# Side-chain changes in a minibinder against polyhydroxyalkanoic acid synthase

A phenylalanine projected from a helix at the centre of the target site, with a hydrophobic loop beside it and strands nearby. The target was a bacterial polyhydroxyalkanoic acid synthase, or possibly one domain of it, and the binder was a three-helix design of 65 residues.

Target sequence: MKHTIEHDLSDSEAKLATERAIAQYRERYAEYEPFLVWRDAKRAELGFSVKGVKLKGSMELRPGAVDVDLDVPLLMRPFKGVAIAAIDKEVRHFIAEAHRERAQGGGKAT

Starting binder sequence: NKQKEKLVKELYKLVREFKRENPDYKAVQDFARDMRAYLKHPEKYTQDDLEAWLEAIKLFMDLLQ

In silico complex, binder last:
């Protein structure tokens, strides 16, 4: 199950936003043991655990976009819309945080 | 058929429980058991696998609130 969100972040801004996101999830949702492991500069494996079962996906940073792919069994297809909506909301939240940090970073040059 | 109708009723109950502060986990267990029994290849998924995915869906619903 794949979802793409567009952004205007640089590669370094997008990577920083990703690192902030996983840190916040590890704090807020510690019992689910969220993880994100970079495969290279732009691709990562991610997921979490529920009662010992690992739920996995991947992400890729592209110029102007991020792809998120969650490995969902076909039988869970009726719930696809809920999962996509949640991913979209969360990714857009962290993009918005990156824009706020960009504005603060511009001010710190004083 | 009756098995499908039962599964649909359990789905509605599950969705209602997911909106409550203290959901009755029995709704998750019942739906996972009966969904697994309805599958063409029930041996491909354990009860625990299905319950874990249903709880993940609850997390996604919670994120949307």
């Amino acid at each position: 199950m794949k979802h793409t969100i567009e952004h205007d972040l640089s590669d370094s801004e997008a990577k920083l936003a990703t690192e902030r996101a996983i840190a916040q999830y590890r704090e807020r949702y510690a019992e689910y043991e969220p993880f994100l492991v970079w495969r290279d500069a732009k691709r990562a494996e991610l997921g979490f655990s529920v009662k010992g079962v690992k739920l996995k996906g991947s992400m890729e940073l592209r110029p102007g976009a991020v792809d998120v792919d969650l490995d969902v069994p076909l039988l869970m297809r009726p719930f696809k819309g809920v999962a996509i909506a949640a991913i979209d909301k969360e990714v857009r939240h962290f993009i918005a945080e990156a824009h706020r940090e960009r504005a603060q970073g511009g001010g710190k040059a004083t | 058929n009756k098995q499908k109708e039962k599964l649909v009723k359990e789905l509605y109950k599950l969705v209602r429980e997911f909106k409550r502060e203290n959901p009755d986990y029995k709704a998750v267990q019942d739906f996972a058991r009966d969904m697994r029994a309805y599958l063409k290849h029930p041996e491909k998924y354990t009860q625990d696998d299905l319950e874990a995915w249903l709880e993940a869906i609850k997390l996604f619903m919670d994120l949307l609130q």

All structures and binding outcomes were predicted in silico, with designs ranked by a model's scoring of the interface rather than by measurement. Each variant mutated the working design, meaning the best binder found so far. At the start, the binder's third helix supplied most contacts, and all three helices reached that central residue, target Phe79.

## The third helix along the target surface

The first variant carried Leu50Ser, replacing a leucine that rested against target Leu75. Predicted binding was much weaker, and the binder could not be placed reliably. A small polar side chain probably gave too little hydrophobic support beside the target loop.

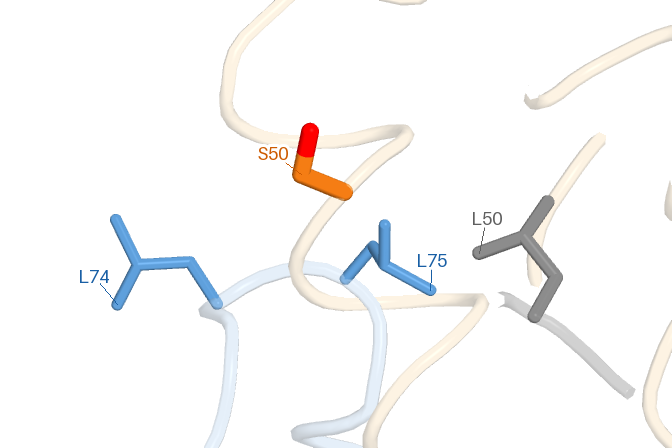
Leu50Ser is overlaid on the earlier pose near target Leu74 and Leu75, with the old side chain gray, the new one orange and target residues blue. Only one of the repeated predictions is pictured each time, with dashes for its possible hydrogen bonds; the description keeps to bonds found in a majority of the models.

Leu50Lys, Ala52Trp and Trp53Met came together. The leucine had touched target Leu75, the alanine Val50 and Val53, and the tryptophan Leu55, Asp71, Val72, Pro73 and Met76. This variant was far inferior by the score and had no dependable pose. Losing the leucine and the broad indole may have dismantled a hydrophobic cluster, although no mutation was isolated.

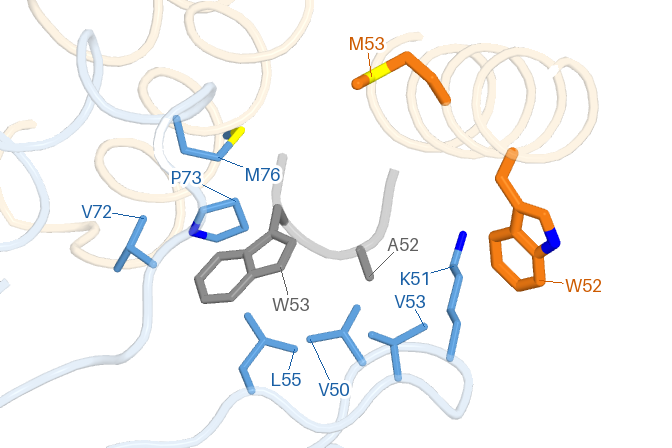
Trp53Met and Ala52Trp are overlaid on the earlier pose near target Val50, Val53, Pro73 and Met76.

Ala52Val with Trp53Phe changed the same alanine beside the target valines and the same tryptophan over target Pro73 and Met76. The pair was expected to reduce affinity sharply, and the binding geometry became uncertain. Phenylalanine may have been too small to stand in for tryptophan, but the valine's share was unknown.

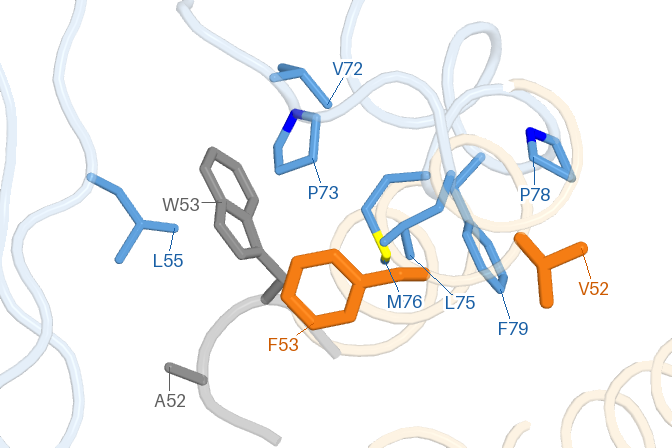
Trp53Phe and Ala52Val are overlaid on the earlier pose near target Pro73, Leu75, Met76 and Phe79.

Near the other end of the helix, Leu63Phe replaced a residue that contacted target Tyr29 and Glu90 and made a backbone hydrogen bond to Lys89. The mutation was expected to hurt. No convincing pose emerged, perhaps because a rigid ring fitted less readily than an aliphatic chain. The starting sequence remained the working design.

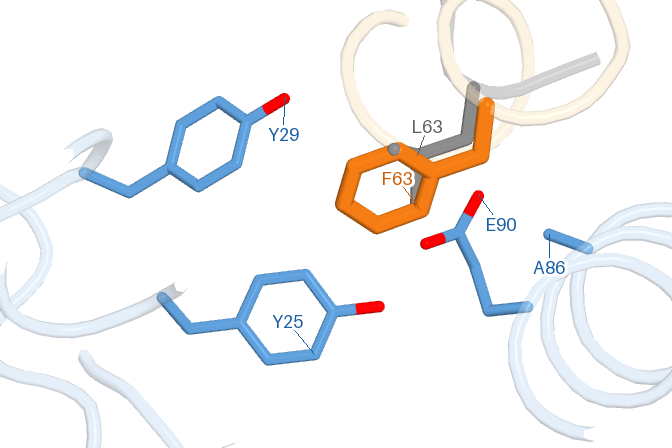
Leu63Phe is shown with target Tyr25, Tyr29, Ala86 and Glu90.

## The target loop around Leu75

Asp49Tyr and Leu59Ala replaced an aspartate that grazed target Val53 and a leucine that lay against target Tyr32. Predicted binding was stronger, and both were carried forward. The new tyrosine covered target Val53 and Leu75, while the alanine still met Tyr32.

The pose also shifted. Binder Phe18 and Ala27 gained target Val82, and binder Phe31 reached target Pro78, whereas binder Leu11 left target Phe79 and binder Met35 and Leu39 left target Leu75. Exchanging a charge for a ring beside nonpolar residues plausibly helped, but neither mutation could be credited alone.

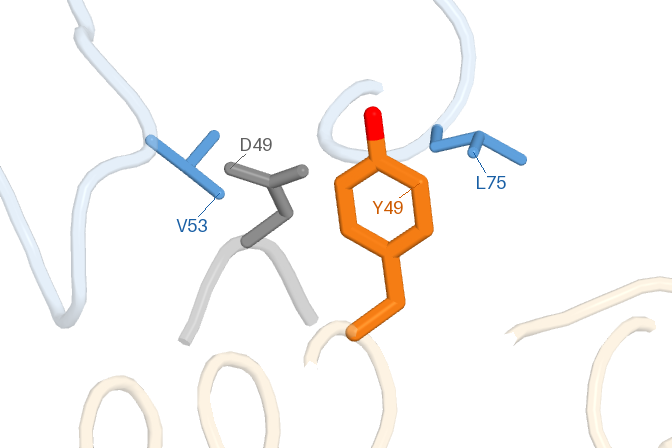
Asp49Tyr is shown beside target Val53 and Leu75, with the old binder overlaid on the new pose.

Tyr38Arg and Tyr49Gln followed. The tyrosine at 38 had hydrogen-bonded to the backbone of target Leu74 and touched Leu75 and Pro78, while that at 49 covered target Val53 and Leu75. This variant was superior by the score and became the working design. Arginine kept its predecessor's contacts and added a hydrogen bond to the target's Leu75 backbone, and glutamine retained only Leu75. The guanidinium group, with several donors, probably suited the loop's exposed carbonyls.

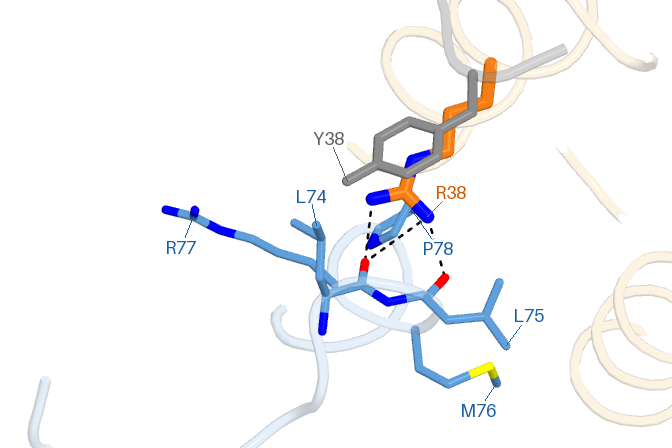
Tyr38Arg is shown with target Leu74 through Pro78.

## The target helix around Phe79 and its neighbours

Phe18Met, Phe31Ala and Gln49Glu were combined next. Binder Phe18 had touched target Val82, binder Phe31 had spanned target Pro78, Phe79 and Val82, and the glutamine had met target Leu75. The result was expected to be a weaker binder. Glutamate kept its contact and binder Ala56 gained target Met76, but the methionine and the new alanine only brushed the target helix. Removing both rings at once may have left too little packing there.

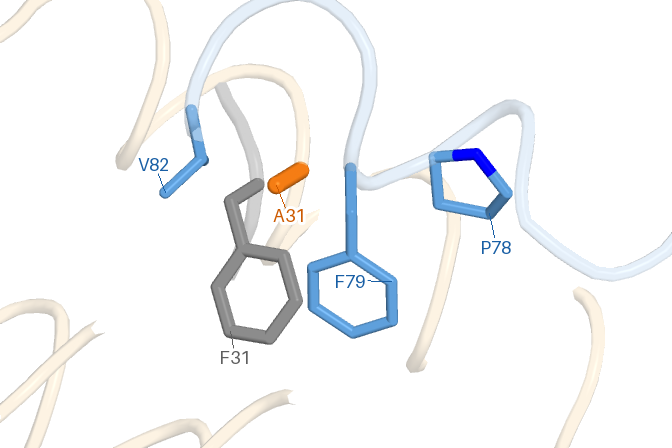
Phe31Ala is shown opposite target Pro78, Phe79 and Val82.

Another variant carried Val28Met, Ala52Lys and Ile57Trp. The valine had lightly touched target Val82, the alanine had skimmed Val50, Lys51 and Val53, and the isoleucine had rested on Phe79. Predicted binding was far weaker, with no trustworthy placement. A positive charge near target Lys51 and crowding at target Phe79 were both possible causes.

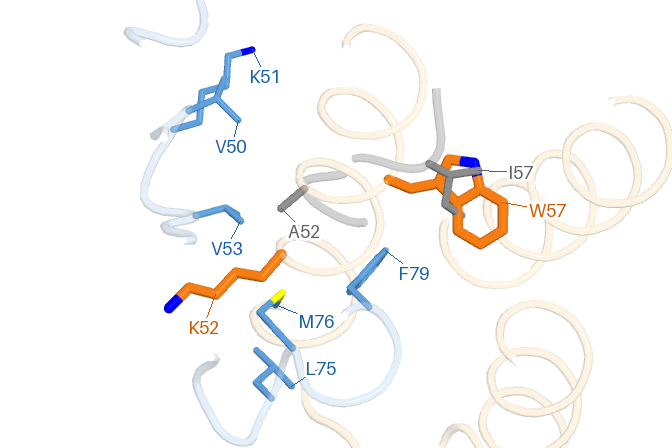
Ala52Lys and Ile57Trp are shown with target Lys51, Val53, Met76 and Phe79.

Lys6Arg, at a position with no persistent target contact, was then joined to Phe18Met and Phe31Ala, which replaced the rings around target Val82. The combination was expected to hurt greatly. Neither Arg6 nor Met18 engaged the target steadily, and Ala31 only grazed it. Binder Glu55 gained target Val50, but binder Arg38 lost its hydrogen bonds to the loop, suggesting that the disturbance spread beyond the mutated sites.

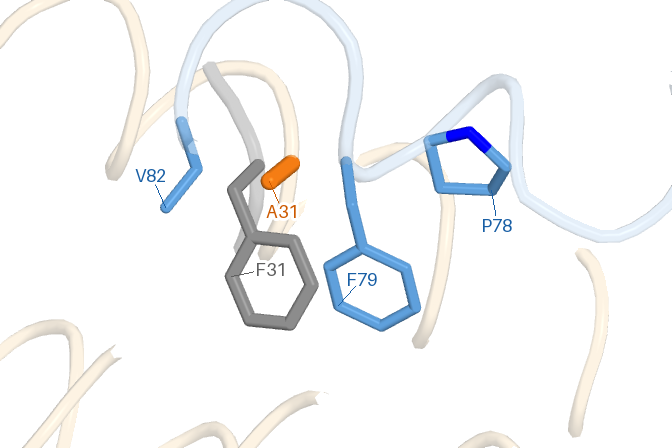
Phe31Ala is shown beside target Pro78, Phe79 and Val82.

Phe31Ala was also paired with Asp34Glu, at two positions that both contacted target Pro78. Predicted binding was essentially unchanged, and the working design was retained. Glutamate kept that contact, while alanine touched the helix only lightly. Binder Ala56 gained target Met76, and binder Tyr45 and Trp53 lost packing against target Leu75 and Phe79, respectively. The ring at 31 thus appeared dispensable in this setting, where binder Phe18 remained.

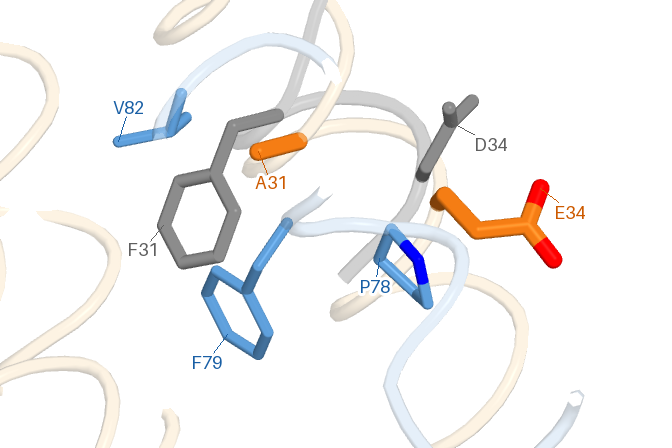
Phe31Ala and Asp34Glu are shown with target Pro78, Phe79 and Val82.

Arg38Asn and Phe60Arg replaced the loop-binding arginine and a ring seated among target Phe48, Phe79, Val82 and Ala83. By the score, this variant was greatly inferior. Asparagine scarcely reached target Pro78, the new arginine kept only Val82, and binder Met35 lost target Phe79. The likely costs were lost hydrogen bonds and a charge introduced at a nonpolar pocket.

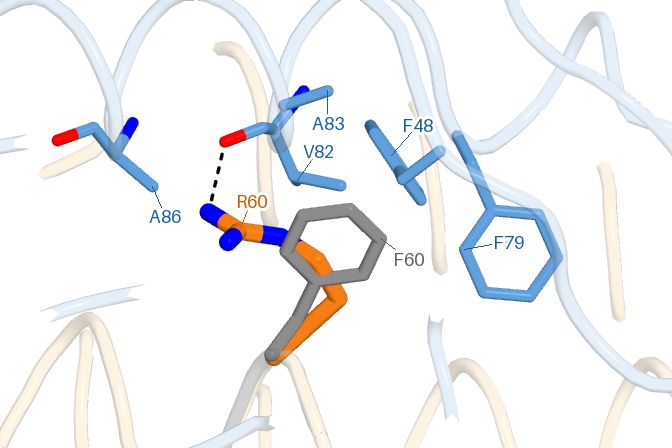
Phe60Arg is shown with target Phe48, Phe79, Val82, Ala83 and Ala86.

Met35Leu, Ala52Val and Ile57Thr came next. The methionine had contacted target Pro78 and Phe79, the alanine had skimmed Val50, Lys51 and Val53, and the isoleucine had met Phe79. Together they were expected to enhance affinity, and all three entered the working design. Leucine kept target Phe79, valine settled against Val53 and Met76, and threonine only grazed Phe79.

Elsewhere, binder Glu55 gained target Tyr32 and Val50 but approached the like-charged Glu31, and binder Ala27, Trp53 and Leu64 each gave up an interaction. Fuller packing at 52 may have outweighed these costs. Valine's acceptance here also cast suspicion on Trp53Phe in their earlier pairing, although the pose had since moved.

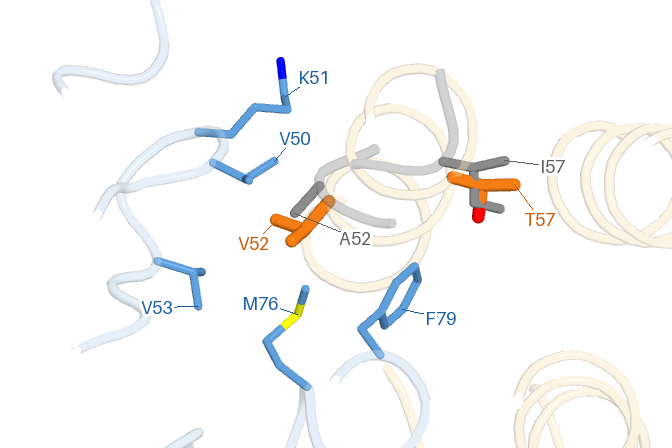
Ala52Val and Ile57Thr are shown with target Val50, Val53, Met76 and Phe79.

Phe31Trp and Leu35Arg altered the ring spanning target Pro78, Phe79 and Val82 and the leucine on Phe79. Predicted binding was weaker. Tryptophan kept target Phe79 and Val82, and arginine met Pro78 instead of Phe79. Despite some gains elsewhere, binder Ala27 and Asp34 lost contacts, and binder Arg38 lost its hydrogen bond to target Leu74. The added bulk and charge may have unsettled the second helix.

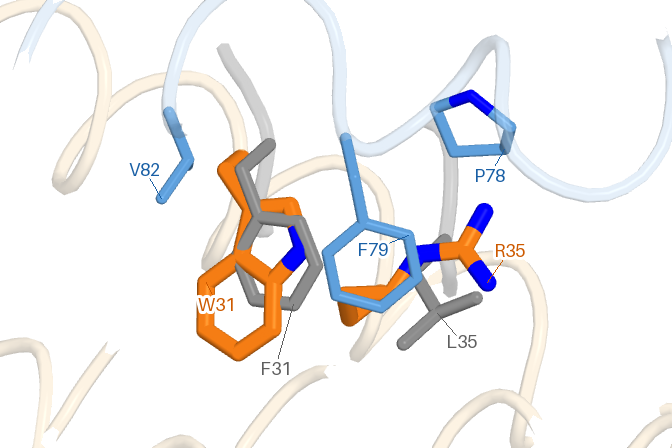
Phe31Trp and Leu35Arg are shown with target Pro78, Phe79 and Val82.

The same two neighbours of target Phe79 were then changed by Phe31Tyr and Leu35Ala. This pair was expected to reduce affinity severely. Tyrosine preserved the ring's contacts and binder Ala27 gained target Gly81, but the alanine at 35 made no lasting contact. Loss of the leucine's packing seemed the likelier cause, though a penalty from the tyrosine hydroxyl could not be excluded.

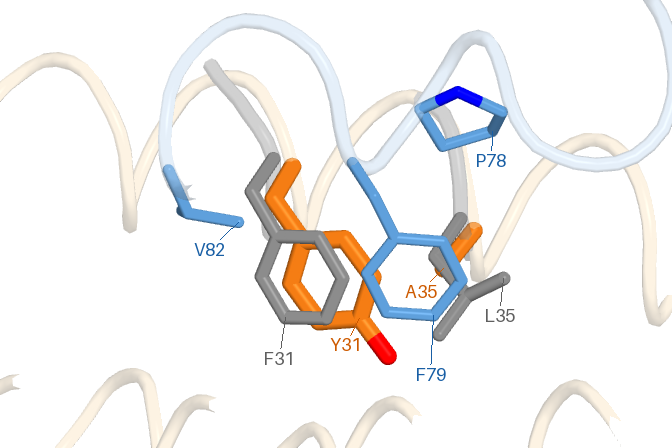
Phe31Tyr and Leu35Ala are shown with target Pro78, Phe79 and Val82.

## The aromatic patch and the edges of the site

Ala59Leu restored the original residue at a position where alanine touched target Tyr32. The variant was expected to be a stronger binder and became the working design. Leucine reached target Tyr29, Tyr32 and Phe48, probably filling space among the rings. This single mutation suggested that the earlier gain with Leu59Ala owed more to Asp49Tyr or the shift in pose.

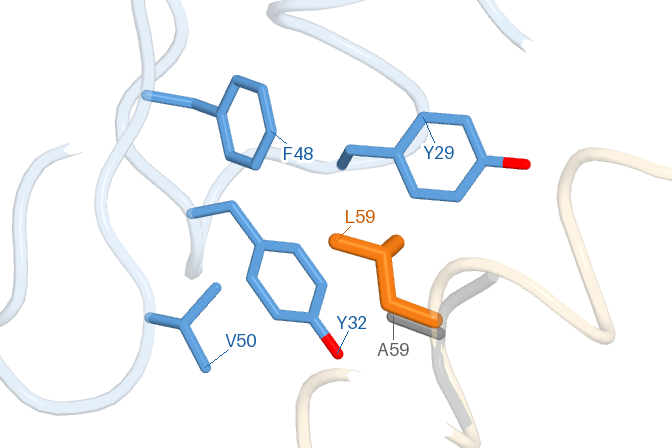
Ala59Leu is shown with target Tyr29, Tyr32, Phe48 and Val50.

Arg38Met and Gln49Tyr replaced the arginine bonded to the backbone of target Leu74 and Leu75 and the glutamine beside Leu75. Predicted binding was much weaker, and no reliable pose was found. Because tyrosine had been accommodated at 49 before, methionine's inability to donate side-chain hydrogen bonds was the more plausible explanation.

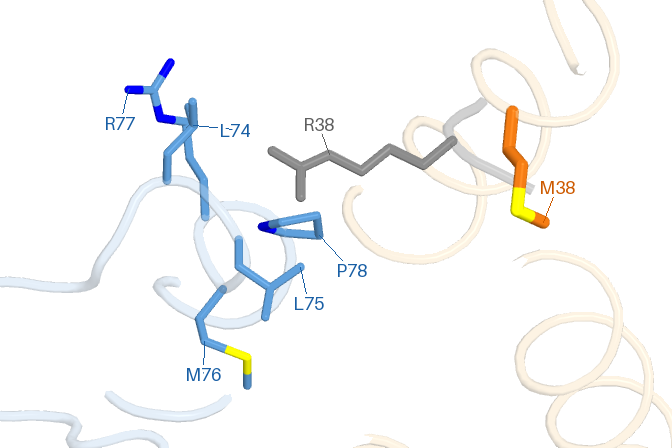
Arg38Met is overlaid on the earlier pose beside target Leu74 through Pro78.

Val52Phe and Leu63Met changed the valine on target Val53 and Met76 and the leucine that contacted target Tyr29, Ala86 and Lys89. The variant was comparable by the score and was not adopted. Phenylalanine added target Val50 and Leu75, while methionine kept the packing but lost the backbone hydrogen bond to Lys89. Binder Tyr45 and Glu51 also lost contacts, so gains and losses may have cancelled.

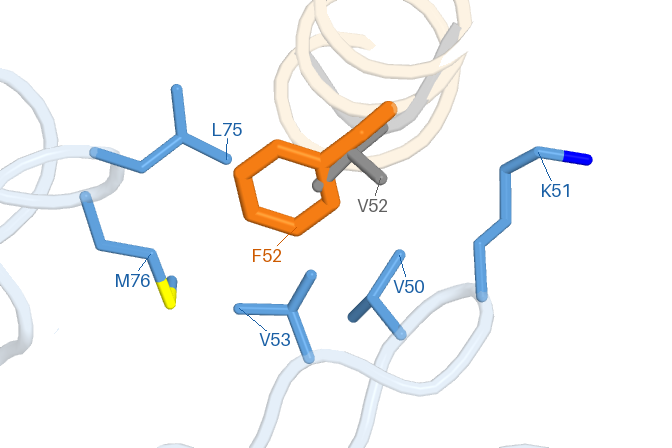
Val52Phe is shown with target Val50, Val53, Leu75 and Met76.

Gln49Glu and Leu64Met replaced the glutamine on target Leu75 and a leucine against target Val82, Ala85 and Ala86. They were expected neither to help nor to hurt appreciably, so the working design stood. Glutamate kept target Leu75 and methionine kept both alanines, although binder Leu63 lost its hydrogen bond to target Lys89. Both positions appeared tolerant of similarly sized side chains.

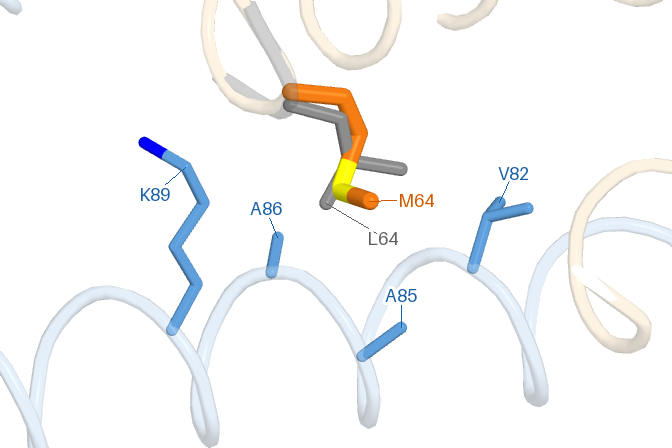
Leu64Met is shown with target Val82, Ala85, Ala86 and Lys89.

## The complete interface

The best design was the one produced by Ala59Leu. It differed from the start by Met35Leu, Tyr38Arg, Asp49Gln, Ala52Val and Ile57Thr. Its predicted binding was far stronger, and its interface was modelled with confidence.

Final binder sequence: NKQKEKLVKELYKLVREFKRENPDYKAVQDFARDLRARLKHPEKYTQDQLEVWLEATKLFMDLLQ

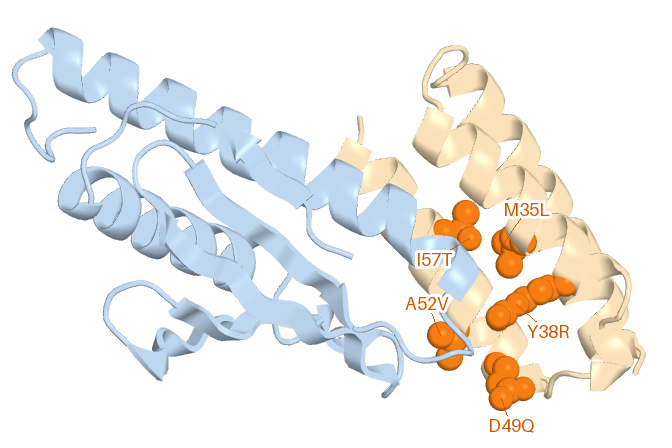
The final complex is shown with the target pale blue, the binder pale orange and side chains that differ from the start as orange spheres.

The predictions favored a hydrophobic enclosure of target Phe79 and Val82, built from binder Phe18, Phe31, Leu35, Trp53 and Phe60. They also favored arginine at binder position 38, donating hydrogen bonds to the target loop backbone, and a nonpolar residue such as valine at 52, against target Val53 and Met76. Single mutations gave the clearest evidence, supporting leucine over serine at 50, over alanine at 59 and over phenylalanine at 63. Binder positions 49 and 64 were more permissive.

The predictions disfavored arginine at binder positions 35 or 60, alanine at 35, loss of the long hydrogen-bond donor at 38, replacement of Trp53, and removal of the rings at 18 and 31 together, although this evidence came from combined mutations. Overall, they favored well-fitted nonpolar side chains over the target's helix and aromatic patch, with hydrogen-bond donors directed at its loop.